A binder for this site on the ribosomal silencing factor RsfS faces a mixed surface. Aromatic and aliphatic side chains lie among acidic and basic ones, spread over strands, helices and loops. Covering the greasy groups releases water, but burying a charge without a partner is costly, and one small interface has to manage both.

The target sequence is: MFTRNVYNLNMSKSTILENYARMVTDIASENLGEEIVLLDTGEISLFSEFSILITGQTDRHLESLSQKIMREMKKSGNKIHHKEGSGKTGWILLDYFGLSVHILLDEKRNNYDLESLWSSAKEIVRIH

The starting binder, a nanobody, is: EVQLVESGGGLVQAGGSLRLSCVASGITSGSFMMAWYRQPPGNERDWVATILYEFPKQADSVKGRFTVSRDNAKNTLYLQMNSLEPEDTATYYCWDNSNAIWGQGTLVTVSS

Folding the sequences together gives this model.
């Protein structure tokens, strides 16, 4: 018996969630998502420790990004908590209990300006 | 069956105030994202305000005069409209992003 402490060898819940958030940014990038940003919003949001913004180019692209992200998250054992919106609404929200993924058309992203709203959040990843 | 019912519209003098309500009936836990839109006579539906979780945002055209809020215990979305102008005359619609549905609208008429 050698393990010092299983908790210490397993990452904290926050670190585990950040790793999944980084996986989502990679999936988005590999599927031609643009202006991908991962923010630590834990000190400003009651609902999301991490928030991801992804710009898609068309209604169909938003749907494709969301489906790919949901598929890969499911394979990783992450059950989605809530999904809102569609390609036709121009803003899809995927909620994974502390991780919020926002997939938006450029118009919607500029209009709501979530980055300005969350300007005090720490930026962890930015992919253009 | 999910329905959104707006109320609180009416005729008001310029400079006056109204509070609109939108109640979700027949359903389920509320959406994370809800919004107000308005449709002036003869024009397209314009965005007015959105609340995402607890974070409200209002369109620049109504910033400082309109405030969106909600009461999750009552499944009710509100729009407080102050310093109303004749250009605010429109049918106001509630939008629930989770169910992708509109309410039937409530008419606001602002007389000069």
């Amino acid at each position: 018996m050698f393990t010092r402490n299983v908790y210490n060898l397993n990452m904290s819940k926050s670190t585990i969630l950040e790793n999944y958030a980084r996986m989502v940014t990679d999936i988005a990038s590999e599927n031609l998502g643009e202006e991908i940003v991962l923010l630590d919003t834990g000190e400003i949001s009651l609902f999301s420790e991490f928030s991801i913004l992804i710009t898609g180019q068309t209604d169909r692209h938003l749907e494709s990004l969301s489906q790919k992200i949901m598929r890969e998250m499911k394979k990783s054992g992450n059950k989605i908590h809530h999904k809102e919106g569609s390609g036709k609404t121009g803003w899809i929200l995927l909620d994974y209990f502390g991780l919020s993924v926002h997939i938006l058309l450029d118009e919607k992203r500029n209009n709501y300006d979530l980055e300005s709203l969350w300007s005090s959040a720490k930026e962890i990843v930015r992919i253009h | 069956e999910v329905q959104l019912v707006e109320s609180g519209g009416g005729l008001v003098q310029a400079g006056g105030s109204l509070r609109l309500s939108c109640v979700a009936s027949g359903i389920t836990s509320g959406s994370f994202m809800m919004a107000w839109y308005r449709q002036p006579p003869g024009n397209e539906r314009d965005w007015v305000a959105t609340i995402l979780y607890e974070f409200p945002k209002q369109a620049d055209s109504v910033k400082g005069r309109f405030t969106v809020s909600r009461d999750n215990a009552k499944n009710t979305l509100y729009l407080q409209m102050n310093s109303l102008e004749p250009e605010d005359t429109a049918t106001y619609y509630c939008w629930d992003n989770s169910n992708a549905i509109w309410g039937q609208g409530t008419l606001v008429t602002v007389s000069s």

All complexes here are computer models, and the binding outcomes are predicted from them rather than measured. Residues are numbered sequentially along each chain, without an antibody numbering scheme. Each mutant is built on, and compared with, the best binder so far, called the incumbent.

## Mutant 1: CDR1 and CDR3

We begin with Phe32→Gly and Ser98→Ala in the binder. Phe32 lies against the target's His81, His82, Glu84, Leu93 and Asp95, with a backbone hydrogen bond to Glu84, which Ser98 also touches. Predicted binding is greatly reduced, and no reliable complex emerges. Losing the broad ring is the likelier cause, though this pair cannot separate the two changes.

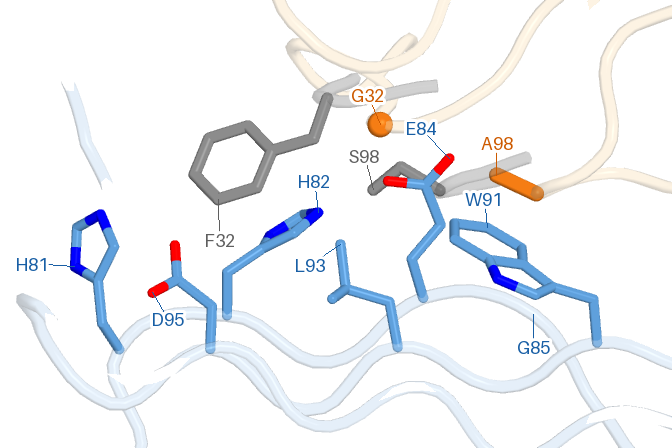
Phe32→Gly and Ser98→Ala near the target's His82, Glu84 and Leu93, with old side chains gray, new ones orange and target residues blue. These views use one predicted model apiece and draw its polar contacts as dashes; the text counts only contacts that most of the models share.

## Mutant 2: position 57

Lys57→Ser shortens a CDR2 residue that hydrogen-bonds to the backbone of the target's Tyr112. The mutant has reduced predicted binding, and its placement is uncertain. Serine is probably too short to reach the target from here.

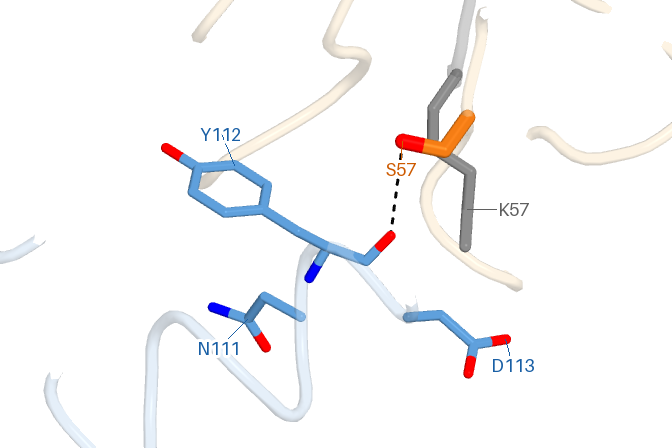
Lys57→Ser beside the target's Asn111, Tyr112 and Asp113.

## Mutant 3: position 32

Now Phe32→Gly comes alone, removing the ring that covers the target's strand residues His82, Glu84 and Leu93. Predicted binding falls sharply, again without a dependable model. This change is therefore enough to account for mutant 1. Glycine presumably leaves the patch bare and loosens the backbone that bonds to Glu84.

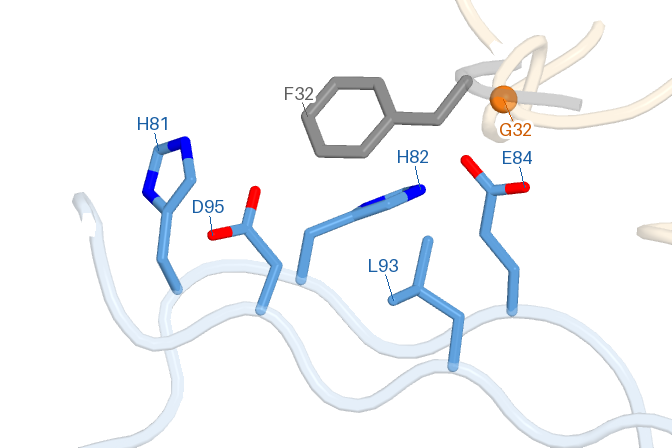
Phe32→Gly with the target's His81, His82, Glu84, Leu93 and Asp95.

## Mutant 4: CDR1 and CDR2

Ser31→Lys replaces a hydrogen-bond partner of the target's Glu84, while Glu54→Trp replaces a residue resting on the target's Phe47. Together they reduce predicted binding severely, leaving no trustworthy arrangement to inspect. Lysine near an acid and tryptophan near a ring look sensible on paper, but either may be too large here.

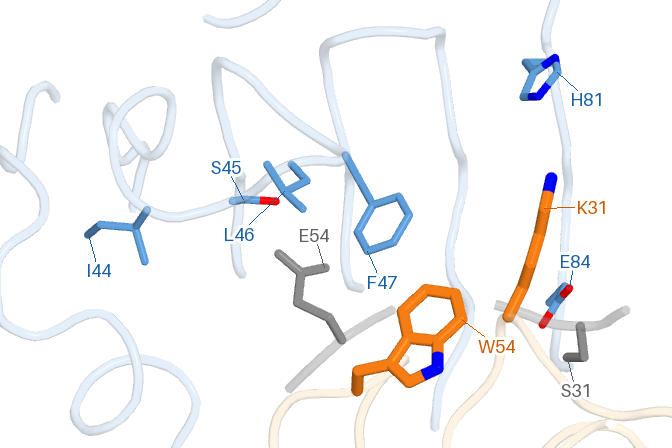
Ser31→Lys and Glu54→Trp near the target's Phe47 and Glu84.

## Mutant 5: positions 54 to 56

Three CDR2 neighbours change: Glu54→Asp, Phe55→Leu and Pro56→Thr. Glu54 touches the target's Phe47, Phe55 contacts Ser45 and Leu117, and Pro56 has no lasting partner. Predicted binding is improved, and this mutant becomes the incumbent.

Asp54 keeps the Phe47 contact and adds hydrogen bonds to the target's Ser45 and the backbone of Leu46. Leu55 settles on Trp118, and Thr56 only grazes Leu117. Nearby, the binder's Leu52 gains Leu117, and its Tyr37 meets Tyr112 as its Thr50 lets go. The shorter acid plausibly suits the target loop, but credit belongs to the three changes together.

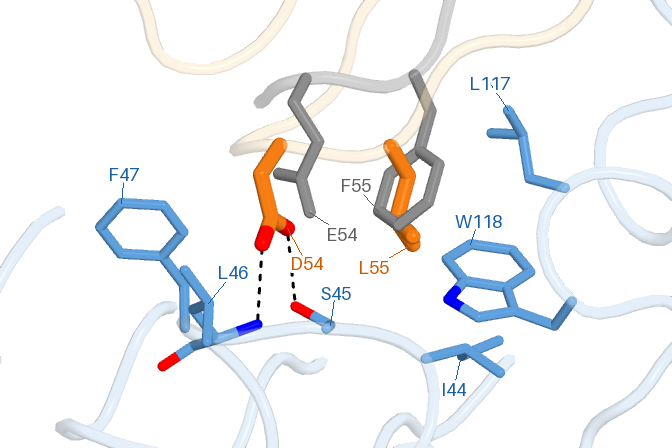
Glu54→Asp and Phe55→Leu among the target's Ser45, Leu46, Phe47, Leu117 and Trp118.

## Mutant 6: positions 53 and 54

Tyr53→Arg and Asp54→Arg come next. Tyr53 packs against the target's Phe47, Leu93, Asp95 and Ser100 and hydrogen-bonds to Asp95, while Asp54 holds the Ser45 loop. The result is a large reduction in predicted binding, with no convincing complex. Two long cations probably fit poorly here, and arginine cannot accept hydrogen bonds as aspartate does.

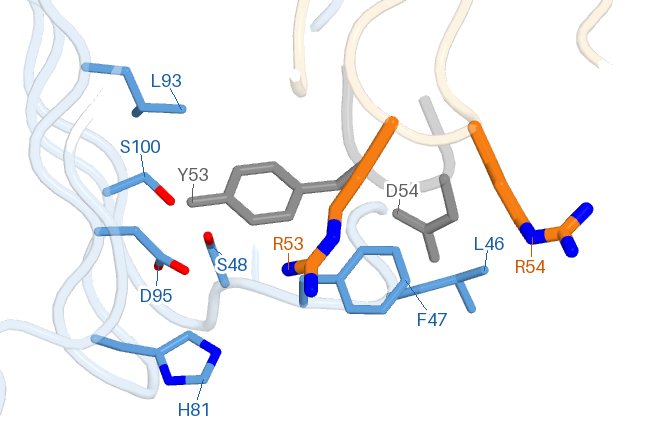
Tyr53→Arg and Asp54→Arg near the target's Leu46, Phe47, Asp95 and Ser100.

## Mutant 7: position 52

Leu52→Trp enlarges a CDR2 side chain seated on the target's His102, Leu117 and Trp118. Predicted binding is reduced. The indole keeps His102 and Trp118 and reaches Trp91 and Leu93, but gives up Leu117. Meanwhile the binder's Phe32 loses His81, Leu93 and Asp95, suggesting that extra bulk in one loop displaces another.

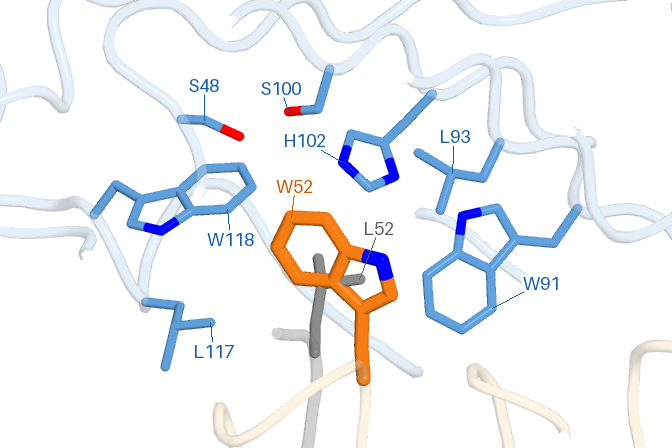
Leu52→Trp among the target's Trp91, Leu93, His102, Leu117 and Trp118.

## Mutant 8: all three CDRs

This mutant combines Phe32→Ile, Tyr53→Arg and Ser98→Gly. The two old rings both contact the target's Leu93 and Asp95, and Ser98 touches Glu84. The combination lowers predicted binding.

Ile32 keeps the backbone bond to Glu84 but no longer reaches His81 or Asp95. Arg53 forms a salt bridge with Asp95 and hydrogen bonds to Ser48 and Ser100, yet leaves Leu93. Gly98 makes little contact, and the binder's Ser31 and Asn97 lose their bonds to Glu84. The new polar links apparently do not repay these scattered losses.

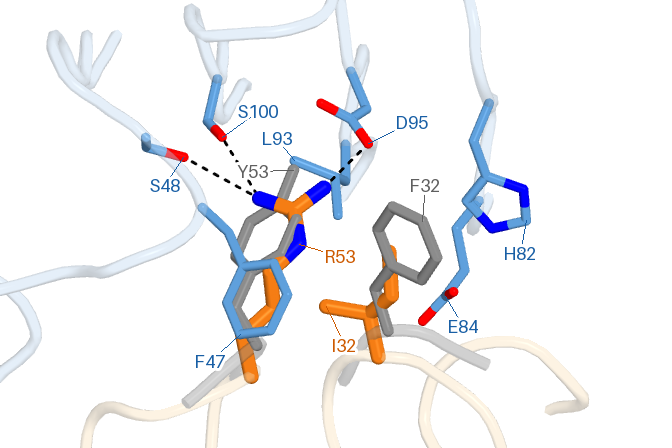
Phe32→Ile and Tyr53→Arg near the target's Phe47, Glu84, Leu93 and Asp95.

## Mutant 9: positions 33 and 98

Met33→Trp is paired with Ser98→Ala. Met33 lies on the target's Trp91 and bonds through its backbone to Glu84, which Ser98 also contacts. Here predicted binding improves, and both changes pass into the new incumbent.

Trp33 gives up the backbone bond but spans the target's Trp91, Leu104, Lys108 and Leu114. Ala98 still touches Glu84, although the binder's Phe32 slips away from His81 and Asp95. An indole filling the largely hydrophobic space between sheet and helices is the likeliest explanation, but neither change is tested alone.

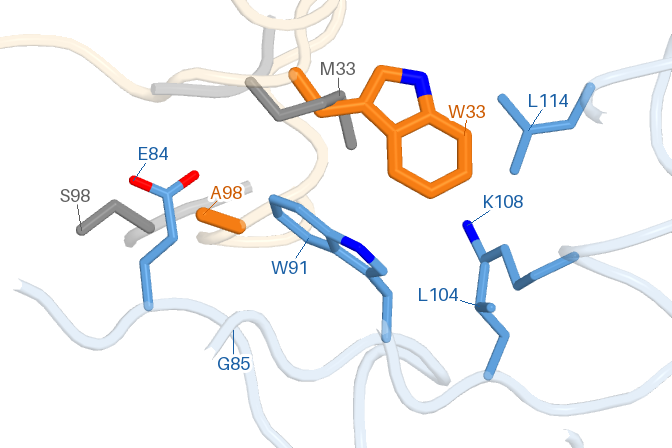
Met33→Trp and Ser98→Ala with the target's Glu84, Trp91, Leu104, Lys108 and Leu114.

## Mutant 10: position 54

Asp54→Glu restores the starting residue where aspartate hydrogen-bonds to the target's Ser45 and Leu46 backbone and touches Phe47. One extra methylene reduces predicted binding. Both bonds vanish, leaving only the Phe47 contact, and the binder's Leu55 loses Ile44 and Leu117. The charge is the same, so length probably decides the matter, which supports a role for Asp54 in mutant 5.

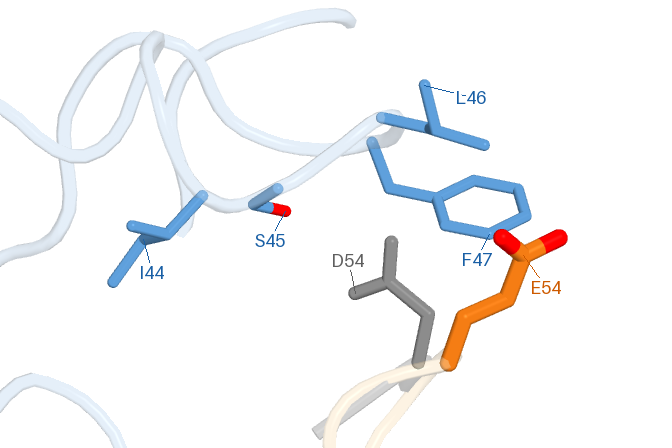
Asp54→Glu beside the target's Ile44, Ser45, Leu46 and Phe47.

## Mutant 11: positions 33, 53 and 98

Consider Trp33→Leu, Tyr53→His and Ala98→Tyr. Trp33 reaches from the target's Trp91 to Leu114, Tyr53 bonds to Asp95 amid Phe47, Leu93 and Ser100, and Ala98 touches Glu84. Predicted binding comes out below the incumbent's.

Leu33 regains the backbone bond to Glu84, but of the indole's partners it keeps only Trp91. His53 retains just Phe47, while Tyr98 adds His82. Shrinking two well-seated rings seems to cost more than the new ring returns, though the individual effects are unresolved.

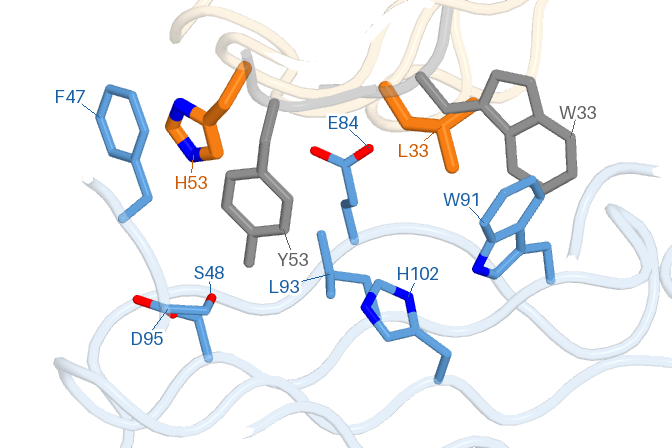
Trp33→Leu and Tyr53→His near the target's Phe47, Trp91, Leu93 and Asp95.

## Mutant 12: positions 32, 55 and 56

The changes are Phe32→His, Leu55→Val and Thr56→Ser. Phe32 covers the target's His82, Glu84 and Leu93, Leu55 contacts Ile44, Leu117 and Trp118, and Thr56 brushes Leu117. Again the models give reduced binding. His32 loses His82, Val55 loses Trp118, and Ser56 remains marginal. Thinner hydrophobic cover at two places is a reasonable, unproven explanation.

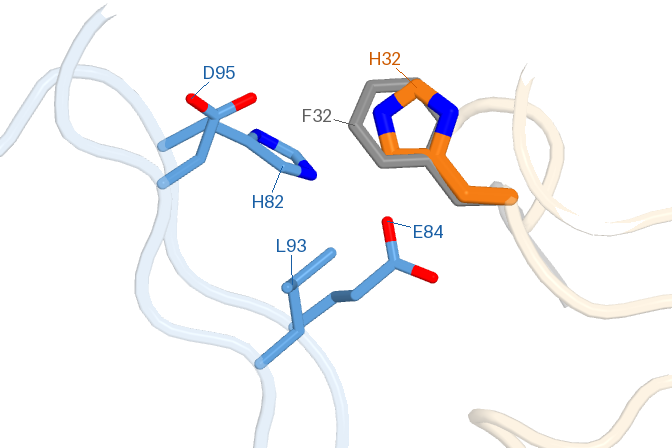
Phe32→His against the target's His82, Glu84, Leu93 and Asp95.

## Mutant 13: positions 55 and 97

Leu55→Lys alters the residue among the target's Ile44, Leu117 and Trp118, and Asn97→Arg alters a CDR3 hydrogen-bond partner of the target's Lys108. Predicted binding is drastically reduced, and the binder finds no credible position. Either change could be responsible, since one puts a charge into a greasy patch and the other brings a cation toward a lysine.

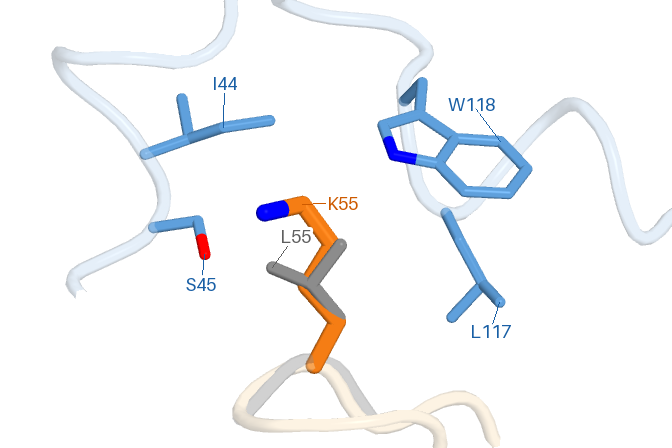
Leu55→Lys, laid onto the incumbent's pose, near the target's Ile44, Ser45, Leu117 and Trp118.

## Mutant 14: position 53

Tyr53→Ser keeps a hydroxyl but removes the ring that touches the target's Phe47, Leu93 and Ser100 while bonding to Asp95. This reduces predicted binding. Ser53 only skims Ser45 and Phe47, and the Asp95 bond is gone. The ring apparently serves both as a packing surface and as a spacer that delivers the hydroxyl.

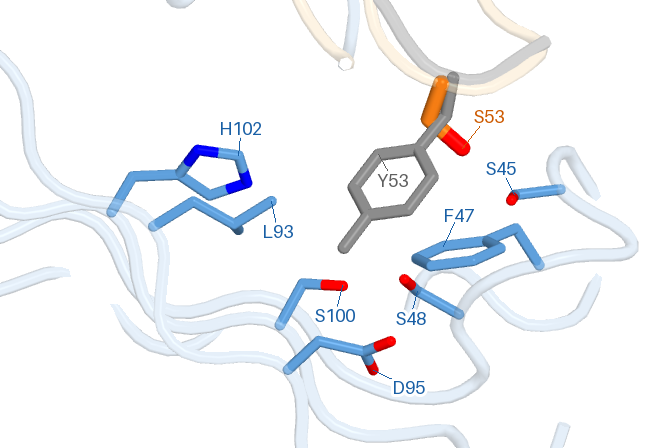
Tyr53→Ser with the target's Ser45, Phe47, Leu93, Asp95 and Ser100.

## Mutant 15: a charge at position 53

Tyr53→Lys puts an amine in place of the phenol that bonds to the target's Asp95 and lies on Phe47, Leu93 and Ser100. Predicted binding is lower here too. Lys53 forms a salt bridge with Asp95 and keeps Phe47, but loses Leu93 and Ser100. As with arginine in mutant 8, pairing charges seems a poor substitute for a ring that both packs and bonds.

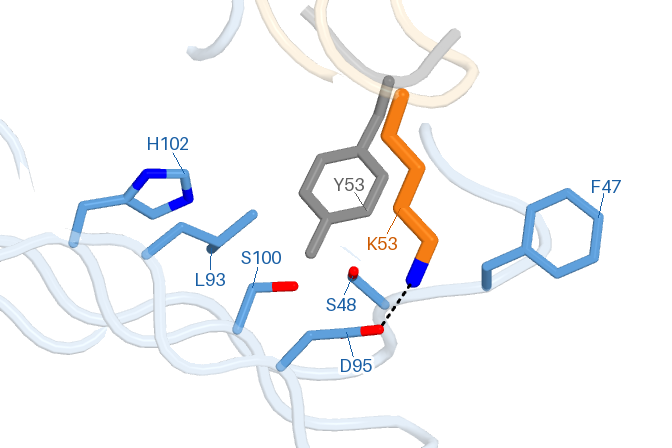
Tyr53→Lys near the target's Phe47, Leu93, Asp95 and Ser100.

## Mutant 16: position 97

Asn97→Ala removes the CDR3 amide that hydrogen-bonds to the target's Lys108. Predicted binding is greatly improved, making this the incumbent. Ala97 rests on the target's Trp91, while the binder's Trp95 gains Lys108, its Leu52 gains Leu114 and its Leu55 gains Ser45. An exposed hydrogen bond to lysine may be worth little, and a small nonpolar side chain probably lets the surfaces settle closer.

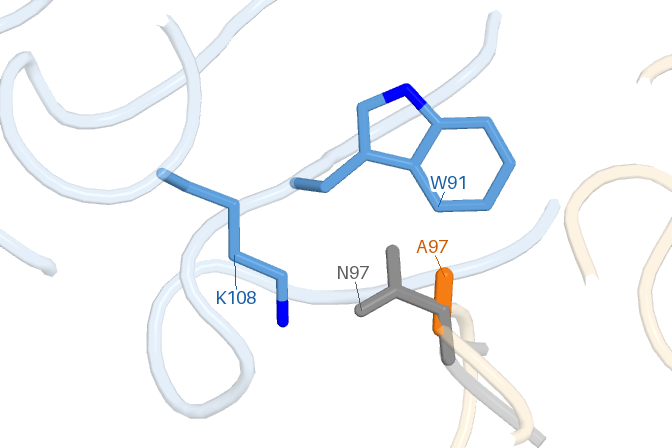
Asn97→Ala beside the target's Trp91 and Lys108.

## What the target asks of a binder

Mutant 16 is the best design overall, with a confidently modelled interface and far better predicted binding than the start. It carries Met33→Trp, Glu54→Asp, Phe55→Leu, Pro56→Thr, Asn97→Ala and Ser98→Ala.

Its sequence is: EVQLVESGGGLVQAGGSLRLSCVASGITSGSFWMAWYRQPPGNERDWVATILYDLTKQADSVKGRFTVSRDNAKNTLYLQMNSLEPEDTATYYCWDAANAIWGQGTLVTVSS

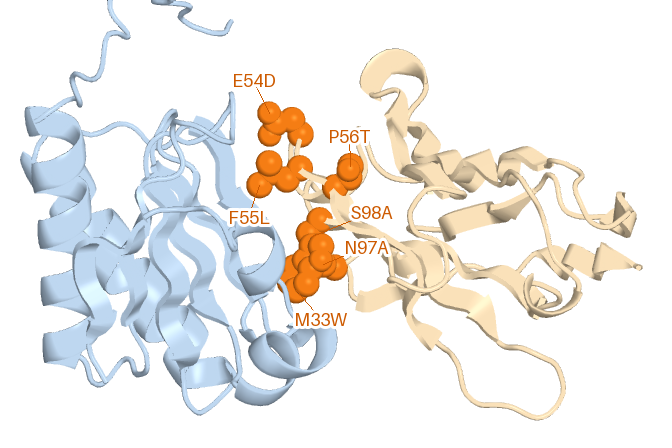
The final complex, with the target pale blue, the binder pale orange and side chains that differ from the start as orange spheres.

The predictions favor three well-placed rings on the binder. Phe32 covers the target's His82, Glu84 and Leu93. Trp33, supported only by combined changes, bridges Trp91 and Leu104 to the helical Lys108, Tyr112 and Leu114. Tyr53 lies on Phe47 and Leu93 while bonding to Asp95. Around the target's Leu117 and Trp118, the models favor leucine at binder positions 52 and 55, and beside Trp91 they favor a small nonpolar residue at 97.

Polar groups on the binder appear to need the right reach. Aspartate at 54 meets the target's Ser45 and Leu46 backbone, Ser31 bonds to Glu84, and the long Lys57, now against Ser116, is preferred to serine. The predictions argue against stripping the rings, enlarging Leu52 to tryptophan, lengthening Asp54, or trading packed side chains for positive charges, even where a salt bridge forms.